Target, a DinB-like domain-containing protein from Flavobacteriales: MNFDIEKSIEVLERTPLTIEALLDGLSKDWIYSVEEGEKWSVHRVVSHLIYGERTTWTPRLEMIMSNFPTKEFEPTDDVEEHFAKMESKSIRELIFQLKYLREINIDIVQAYNISSDDLNSTATHPELGVVTLKELLATWVVHDMAHLSQIARIMAKKFGEDVGPWKDQLGILNQ

Starting design, a 68-residue minibinder: DREERIEILRLVRRAYEEDDPENPEEVIEELRELMANIKDEENLPFARELIRRFFAKLRAYAKALEEN

Structure prediction before any mutation:
Amino acid sequence: MNFDIEKSIEVLERTPLTIEALLDGLSKDWIYSVEEGEKWSVHRVVSHLIYGERTTWTPRLEMIMSNFPTKEFEPTDDVEEHFAKMESKSIRELIFQLKYLREINIDIVQAYNISSDDLNSTATHPELGVVTLKELLATWVVHDMAHLSQIARIMAKKFGEDVGPWKDQLGILNQ
Amino acid sequence: DREERIEILRLVRRAYEEDDPENPEEVIEELRELMANIKDEENLPFARELIRRFFAKLRAYAKALEEN
Repeated sequence: MNFDIEKSIEVLERTPLTIEALLDGLSKDWIYSVEEGEKWSVHRVVSHLIYGERTTWTPRLEMIMSNFPTKEFEPTDDVEEHFAKMESKSIRELIFQLKYLREINIDIVQAYNISSDDLNSTATHPELGVVTLKELLATWVVHDMAHLSQIARIMAKKFGEDVGPWKDQLGILNQ
Repeated sequence: DREERIEILRLVRRAYEEDDPENPEEVIEELRELMANIKDEENLPFARELIRRFFAKLRAYAKALEEN
């Protein structure tokens, strides 16, 4: 399947609902679980997704679509402040915020009426160089999937020894 | 008018990002001024729906905090 903005949107609009269905109502043992050798809990992964809603996806789309003579993605310097603020919020509060920010950000994408030609428009990433709008939107979808996979892995590994002899049959436990 | 529609959306996004959910009056006044100054009549029903969704979310968030 070739890249398609409408197919991207159908996934993007579902990610917060998937997270809600998976996480809302779970005990703190699940929410604050951390993989051995890793630093991020499930709670922190969701906080990271919220940071992306504020700083990454639509601000970068807006730069690409702008009339500015020079189009460069702006660096962020408030990541530690963001996580410090999010740390005091419950997972339910994080899910509420993710749902509402994603919804408004999708409305922004749709308001741009992105054409096929627009997908080739570019801006400069400070580390990656020149990137296209198509690449940005595809990365947003893959980023969602990567972090859903991370959440699933954290949760699966909590019972990694409890599965007994099935351990070697479950690939998620050996990543 | 695309520019006007995007500006409406940016205003609402800022409201969701603000760390002051207890004092929405400034955002409410900005939304009222925006509504009064909408130049493209096609944006009126869009803006009304967006503002209605904003207030529905404020009520849902407040209820979630009370049930805590």

The site lies mostly on target helices, with Asn67, Lys89 and Asn113 in loops. It mixes greasy and aromatic residues (Phe96, Tyr100, Leu101, Ile104, Ile108, Tyr112) with acids (Glu53, Glu62, Glu93, Glu103, Asp107). The binder meets it with helices 1 and 3. The structures and binding outcomes here are all computed, not measured in any experiment. The incumbent is the best design so far; a candidate replaces it only by coming out ahead.

## Candidate 1: positions 9 and 50

Leucine 9 to methionine, on helix 1, joins leucine 50 to aspartate, on helix 3. Can the interface take both?

Prediction: the candidate underperforms in silico by a wide margin, and the incumbent stays. Leu9 sits against the target's Ile104, Asp107 and Ile108, while Leu50 only grazes Ile104 and Asp107. The new model is too uncertain to show replacement contacts. Asp50 would put a negative charge near the target's Asp107, a likely handicap, but the mutations are not separated.

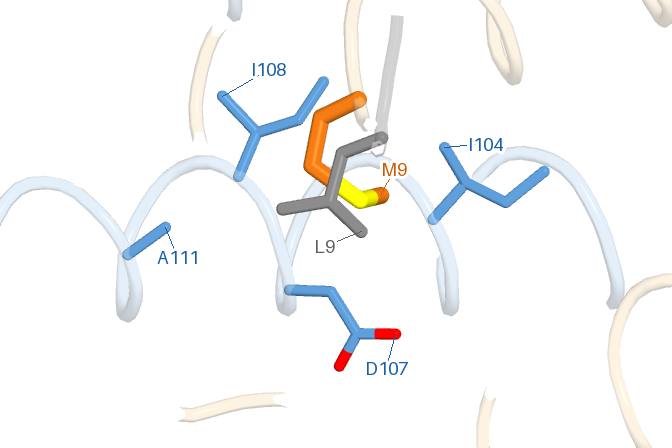
Leucine 9 to methionine, with the old side chain gray, the new one orange, and target residues Ile104, Asp107, Ile108 and Ala111 blue. Here and below, any dashes link polar atoms that lie close in one sampled model; the description keeps to bonds found in a majority of the models.

## Candidate 2: position 41

Glutamate 41 to arginine reverses a charge on helix 3. Does the target notice?

Prediction: binding is essentially unchanged, and the incumbent stays. Neither Glu41 nor Arg41 holds a lasting contact with the target, so the swap probably has little to act on.

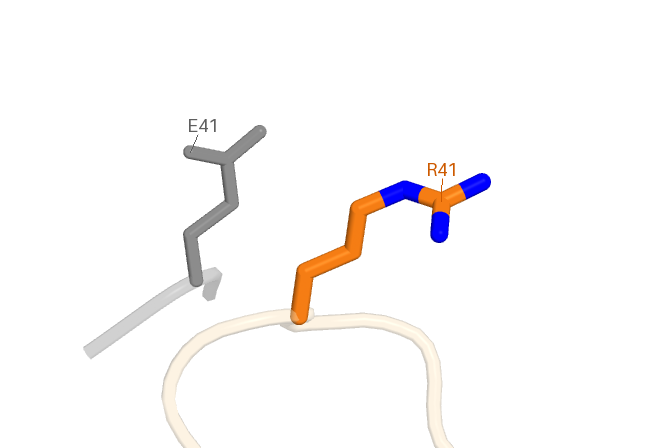
Glutamate 41 to arginine, with no target residue close enough to be drawn.

## Candidate 3: positions 12 and 50

Valine 12 to serine puts a small polar side chain on helix 1; leucine 50 to methionine keeps helix 3 greasy. What does the pair do?

Prediction: the candidate comes out behind, and the incumbent stays. Val12 rests against the target's Ile104, a contact that polar serine is likely to serve poorly. The model gives no reliable view of either new side chain, so the blame cannot be divided.

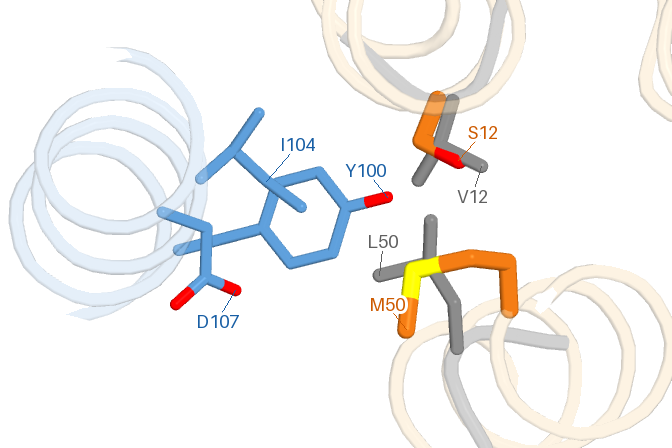
Valine 12 to serine and leucine 50 to methionine, with target residues Tyr100, Ile104 and Asp107.

## Candidate 4: positions 6 and 50

Isoleucine 6 to arginine brings charge to helix 1, and leucine 50 to histidine brings a polar ring to helix 3. Do new polar contacts pay?

Prediction: binding is reduced, and the incumbent stays. Ile6 lies against the target's Tyr112. Arg6 keeps that neighbor, adds Ala111 and hydrogen-bonds to Ala111's backbone, while His50 settles beside Asp107. Yet the binder's Arg2 loses its contact with Tyr112 and its hydrogen bond to that residue's backbone. Perhaps the gains do not repay that loss.

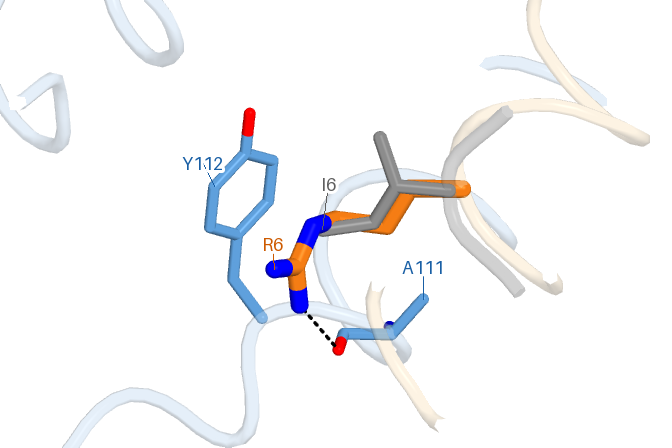
Isoleucine 6 to arginine, with target residues Ala111 and Tyr112.

## Candidate 5: positions 64 and 68

Alanine 64 to valine enlarges a side chain on helix 3, and asparagine 68 to serine shortens one in the loop at the chain's end. Is this worthwhile?

Prediction: the candidate outperforms the incumbent in silico and replaces it. Ala64 touches the target's Phe96; Val64 instead lies against Arg92 and Glu93. Asn68 has no lasting target contact, whereas Ser68 hydrogen-bonds to Ser90. Valine's extra bulk may help, but the two mutations are never tested apart.

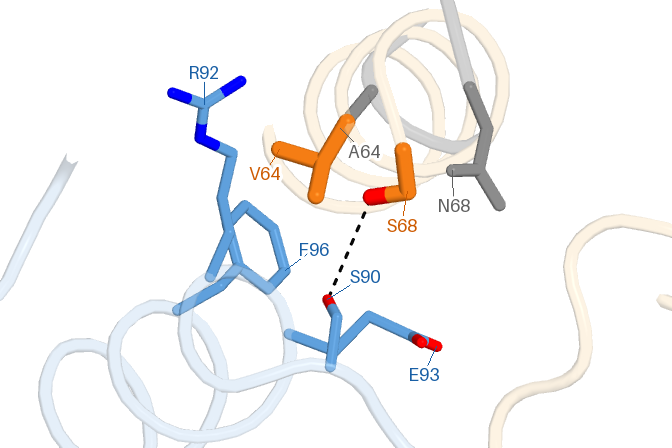
Alanine 64 to valine and asparagine 68 to serine, with target residues Ser90, Arg92, Glu93 and Phe96.

## Candidate 6: positions 16 and 53

To the incumbent with Val64 and Ser68, add tyrosine 16 to valine on helix 1 and arginine 53 to lysine on helix 3. Are these fair substitutes?

Prediction: the candidate comes out behind, and the incumbent stays. Val16 still reaches the target's Tyr100 and Ile104, and adds Leu101, but it lacks tyrosine's aromatic ring. Arg53 has salt bridges with both Glu103 and Asp107; Lys53 keeps only the one with Glu103. Either change could contribute.

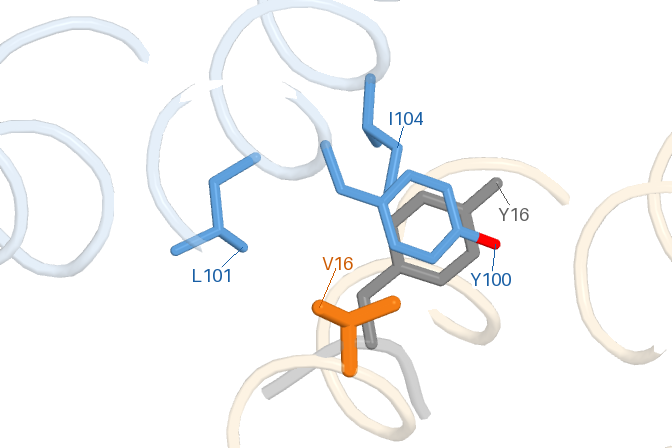
Tyrosine 16 to valine, with target residues Tyr100, Leu101 and Ile104.

## Candidate 7: positions 2 and 13

Arginine 2 to methionine and arginine 13 to proline remove two positive charges from helix 1. Can it manage without them?

Prediction: binding is greatly reduced, and the incumbent stays. Arg2 touches the target's Tyr112 and hydrogen-bonds to its backbone. Arg13 hydrogen-bonds to Thr58 and Asn105, forms a salt bridge with Glu62, and lies against Ile104 and Ile108. The new contacts cannot be read with confidence. Proline also tends to disrupt helices, a plausible added cost.

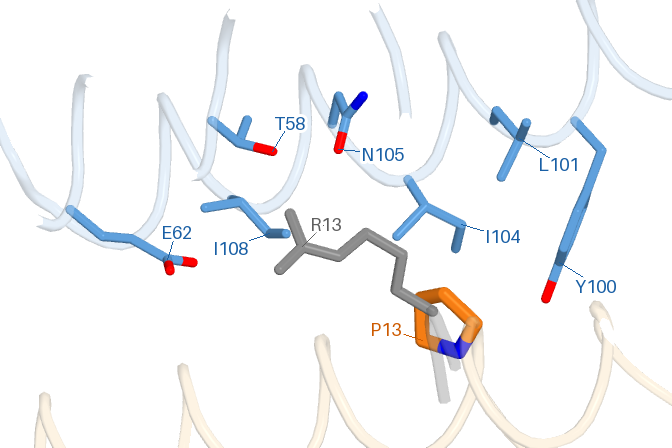
Arginine 13 to proline, with target residues Thr58, Glu62, Tyr100, Leu101, Ile104, Asn105 and Ile108.

## Candidate 8: positions 9 and 16

Leucine 9 to glutamine makes one helix 1 position polar; tyrosine 16 to phenylalanine removes only a hydroxyl from another. How does the pair fare?

Prediction: the candidate underperforms in silico by a large margin, and the incumbent stays. Leu9 faces the target's Ile104, Asp107 and Ile108, and Tyr16 faces Tyr100 and Ile104. Polar glutamine probably suits the isoleucines badly, though an unsettled model leaves Phe16's share open.

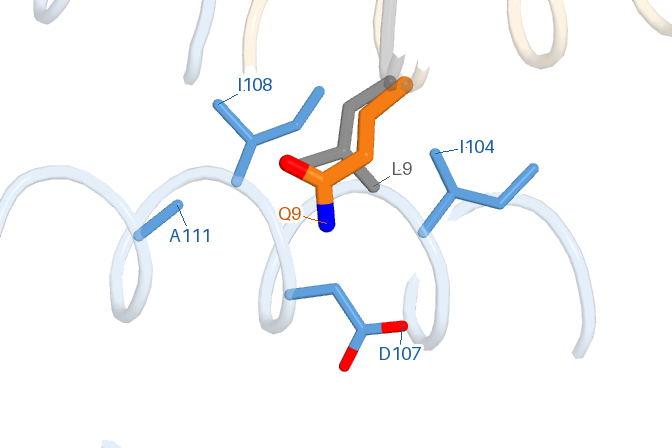
Leucine 9 to glutamine, with target residues Ile104, Asp107, Ile108 and Ala111.

## Candidate 9: positions 53 and 60

Arginine 53 to lysine keeps a positive charge on helix 3, while alanine 60 to glutamate adds a negative one. Does the balance hold?

Prediction: binding is reduced, and the incumbent stays. Arg53's salt bridges with the target's Glu103 and Asp107 give way to a faint touch on Glu103. Glu60 remains beside Phe96, as Ala60 is, but a charged group is probably a poor match for that ring. On helix 1, both Leu9 and Tyr16 lose contact with Ile104.

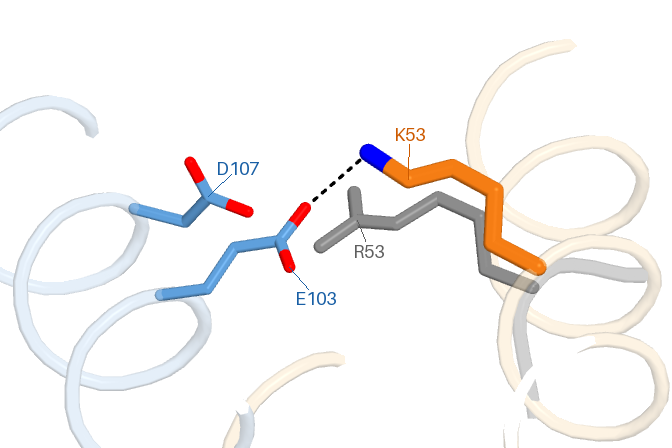
Arginine 53 to lysine, with target residues Glu103 and Asp107.

## Candidate 10: positions 6 and 61

Isoleucine 6 to leucine reshapes a greasy side chain on helix 1, and tyrosine 61 to phenylalanine drops a hydroxyl on helix 3. Are such small changes tolerated?

Prediction: the candidate comes out behind, and the incumbent stays. Leu6 keeps the target's Tyr112 and adds Ala111. Phe61 still lies against Glu93 and Phe96, but without the hydroxyl it loses Tyr61's hydrogen bonds to Glu93 and Gln97, a likely cost. The bond from Ser68 to Ser90 disappears too.

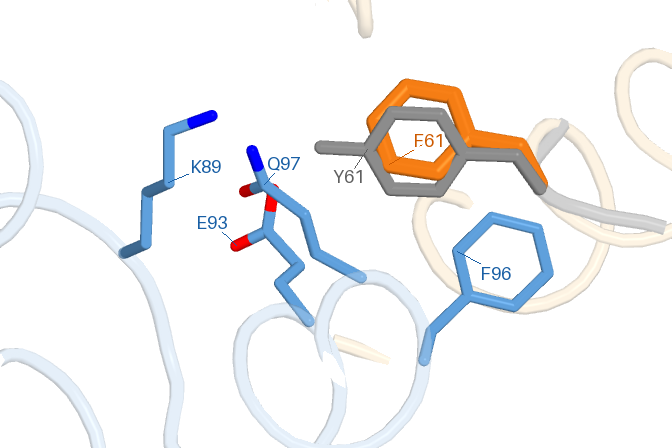
Tyrosine 61 to phenylalanine, with target residues Lys89, Glu93, Phe96 and Gln97.

## Candidate 11: positions 6 and 13

Isoleucine 6 to tyrosine adds a ring to helix 1, and arginine 13 to glutamate reverses a charge one side of it presents to the target. What follows?

Prediction: binding is greatly reduced, and the incumbent stays. Arg13 pairs with the target's Glu62, and a glutamate there would probably repel it. Ile6 normally meets Tyr112, but the model is too unsure to show what Tyr6 does.

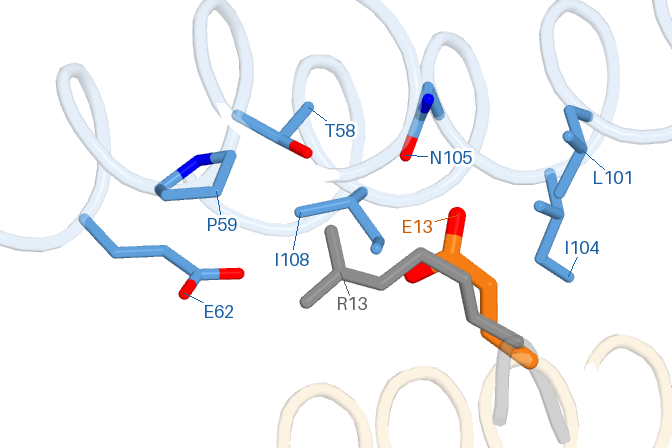
Arginine 13 to glutamate, laid onto the earlier design's pose, with target residues Thr58, Pro59, Glu62, Leu101, Ile104, Asn105 and Ile108.

## Candidate 12: positions 6 and 13

Isoleucine 6 to valine trims a side chain, and arginine 13 to isoleucine trades charge for grease. Does this suit helix 1 better?

Prediction: the candidate underperforms in silico, again by a wide margin, and the incumbent stays. Isoleucine cannot form Arg13's salt bridge with the target's Glu62 or its hydrogen bonds to Thr58 and Asn105, which may matter most here. Val6's contribution stays unknown, since the new pose is unreliable.

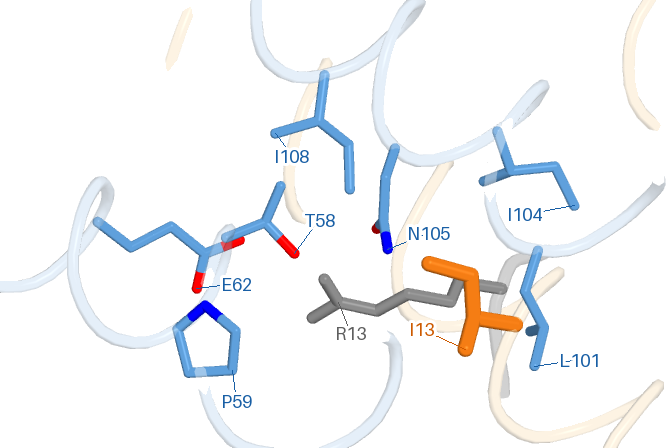
Arginine 13 to isoleucine, with target residues Thr58, Pro59, Glu62, Leu101, Ile104, Asn105 and Ile108.

## Candidate 13: positions 6 and 65

Isoleucine 6 to threonine, on helix 1, and leucine 65 to valine, on helix 3, both make side chains smaller. Is there bulk to spare?

Prediction: the candidate falls far behind, and the incumbent stays. Thr6 still meets the target's Tyr112, but Val65 only skims Glu93, where Leu65 makes fuller contact. Lost greasy bulk may contribute, though these modest contact changes hardly account for so large a drop.

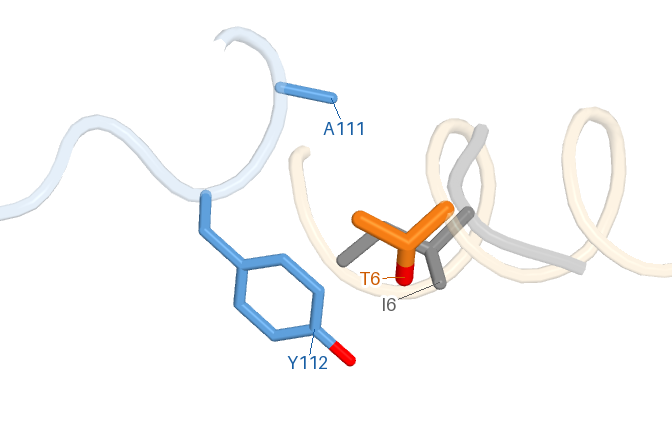
Isoleucine 6 to threonine, with target residues Ala111 and Tyr112.

## Candidate 14: positions 13 and 54

Arginine 13 to lysine preserves the charge on helix 1, and phenylalanine 54 to tryptophan enlarges a ring on helix 3. Does either matter?

Prediction: binding is improved, and this candidate becomes the incumbent. Lys13 keeps the hydrogen bonds to the target's Thr58 and Asn105 and gains one to Glu53's backbone, though the salt bridge with Glu62 goes. Position 54 has no lasting target contact before or after. Lysine's new bond may help, but tryptophan's part is not isolated.

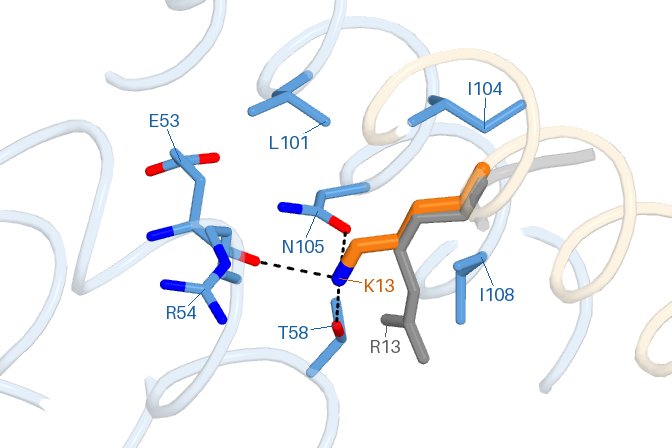
Arginine 13 to lysine, with target residues Glu53, Arg54, Thr58, Leu101, Ile104, Asn105 and Ile108.

## Candidate 15: positions 12 and 61

To the incumbent, now also with Lys13 and Trp54, add valine 12 to lysine on helix 1 and tyrosine 61 to tryptophan on helix 3. Do they fit?

Prediction: the candidate underperforms in silico by a large margin, and the incumbent stays. Val12 touches the target's Ile104, where a charged lysine is probably unwelcome. Tyr61 hydrogen-bonds to Lys89, Glu93 and Gln97 and lies against Glu93 and Phe96. No dependable new contacts emerge to show which mutation hurts more.

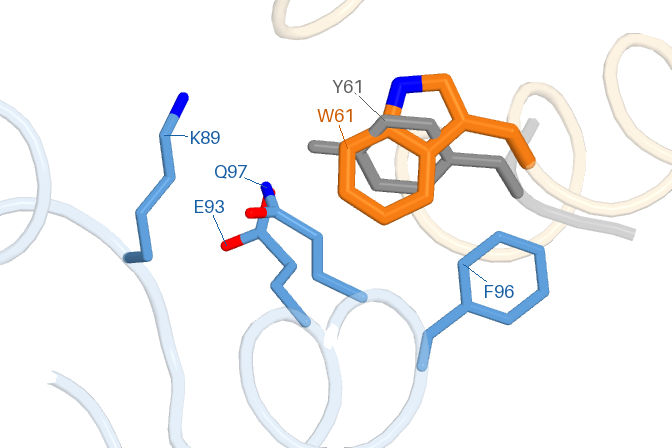
Tyrosine 61 to tryptophan, with target residues Lys89, Glu93, Phe96 and Gln97.

## Candidate 16: position 16

Tyrosine 16 to isoleucine, alone on helix 1, swaps a ring for a branched greasy chain. Is greasiness enough?

Prediction: binding is greatly reduced, and the incumbent stays. Ile16 keeps the target's Tyr100 and Ile104 and even adds Leu101, while the binder's Ala60 loses Phe96. Contact partners alone do not explain the size of the drop; losing the aromatic ring is a plausible factor.

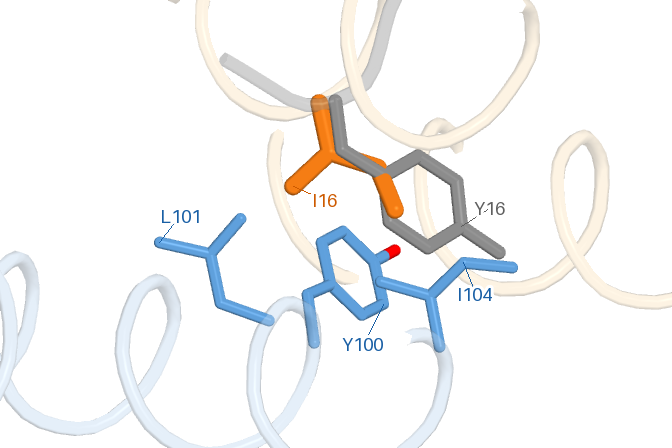
Tyrosine 16 to isoleucine, with target residues Tyr100, Leu101 and Ile104.

## Candidate 17: position 10

Arginine 10 to isoleucine, also alone on helix 1, removes a positive charge. Is that charge needed?

Prediction: the candidate comes out ahead and becomes the incumbent. Arg10 has a salt bridge with the target's Glu62; Ile10 merely rests against the same residue. The contacts do not explain why giving up the salt bridge helps.

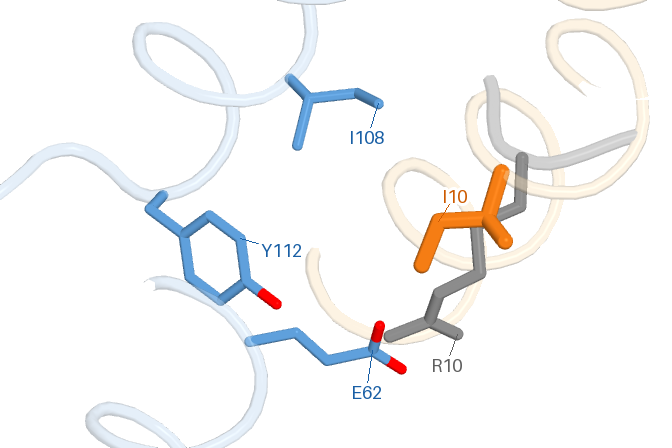
Arginine 10 to isoleucine, with target residues Glu62, Ile108 and Tyr112.

## The best design and its lessons

The last incumbent is the overall best, predicted to bind far better than the start. It carries Ile10, Lys13, Trp54, Val64 and Ser68: DREERIEILILVKRAYEEDDPENPEEVIEELRELMANIKDEENLPFARELIRRWFAKLRAYAKVLEES

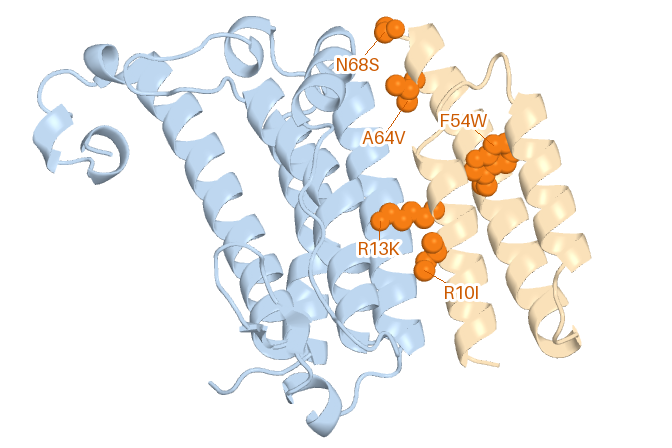
The whole final complex, with the target pale blue, the binder pale orange, and the side chains that differ from the start shown as orange spheres.

What does this target want from a binder? On helix 1, the predictions favor greasy side chains at 6, 9 and 12, facing Tyr112, Ile104 and Ile108. Every replacement tried there falls behind, though always alongside another mutation. Position 16 favors tyrosine against Tyr100 and Ile104; isoleucine alone is enough to cause a large loss. Position 13 favors a positive side chain that can hydrogen-bond to Thr58 and Asn105: lysine appears in an improved pair, while proline, glutamate and isoleucine appear in badly weakened ones. Position 10 is different, since isoleucine alone improves on arginine there.

On helix 3, arginine 53 suits the acids Glu103 and Asp107, and tyrosine 61 combines ring contact with hydrogen bonding. Their replacements all sit in losing pairs, so these lessons are less certain. Valine 64 beside Arg92, Glu93 and Phe96 belongs to a favorable pair with serine 68.

The predictions advise against polar or charged groups facing Ile104, a negative charge at 13, and trading tyrosine 16 for a merely greasy side chain. They also caution that an added contact, even a hydrogen bond, does not guarantee a better design.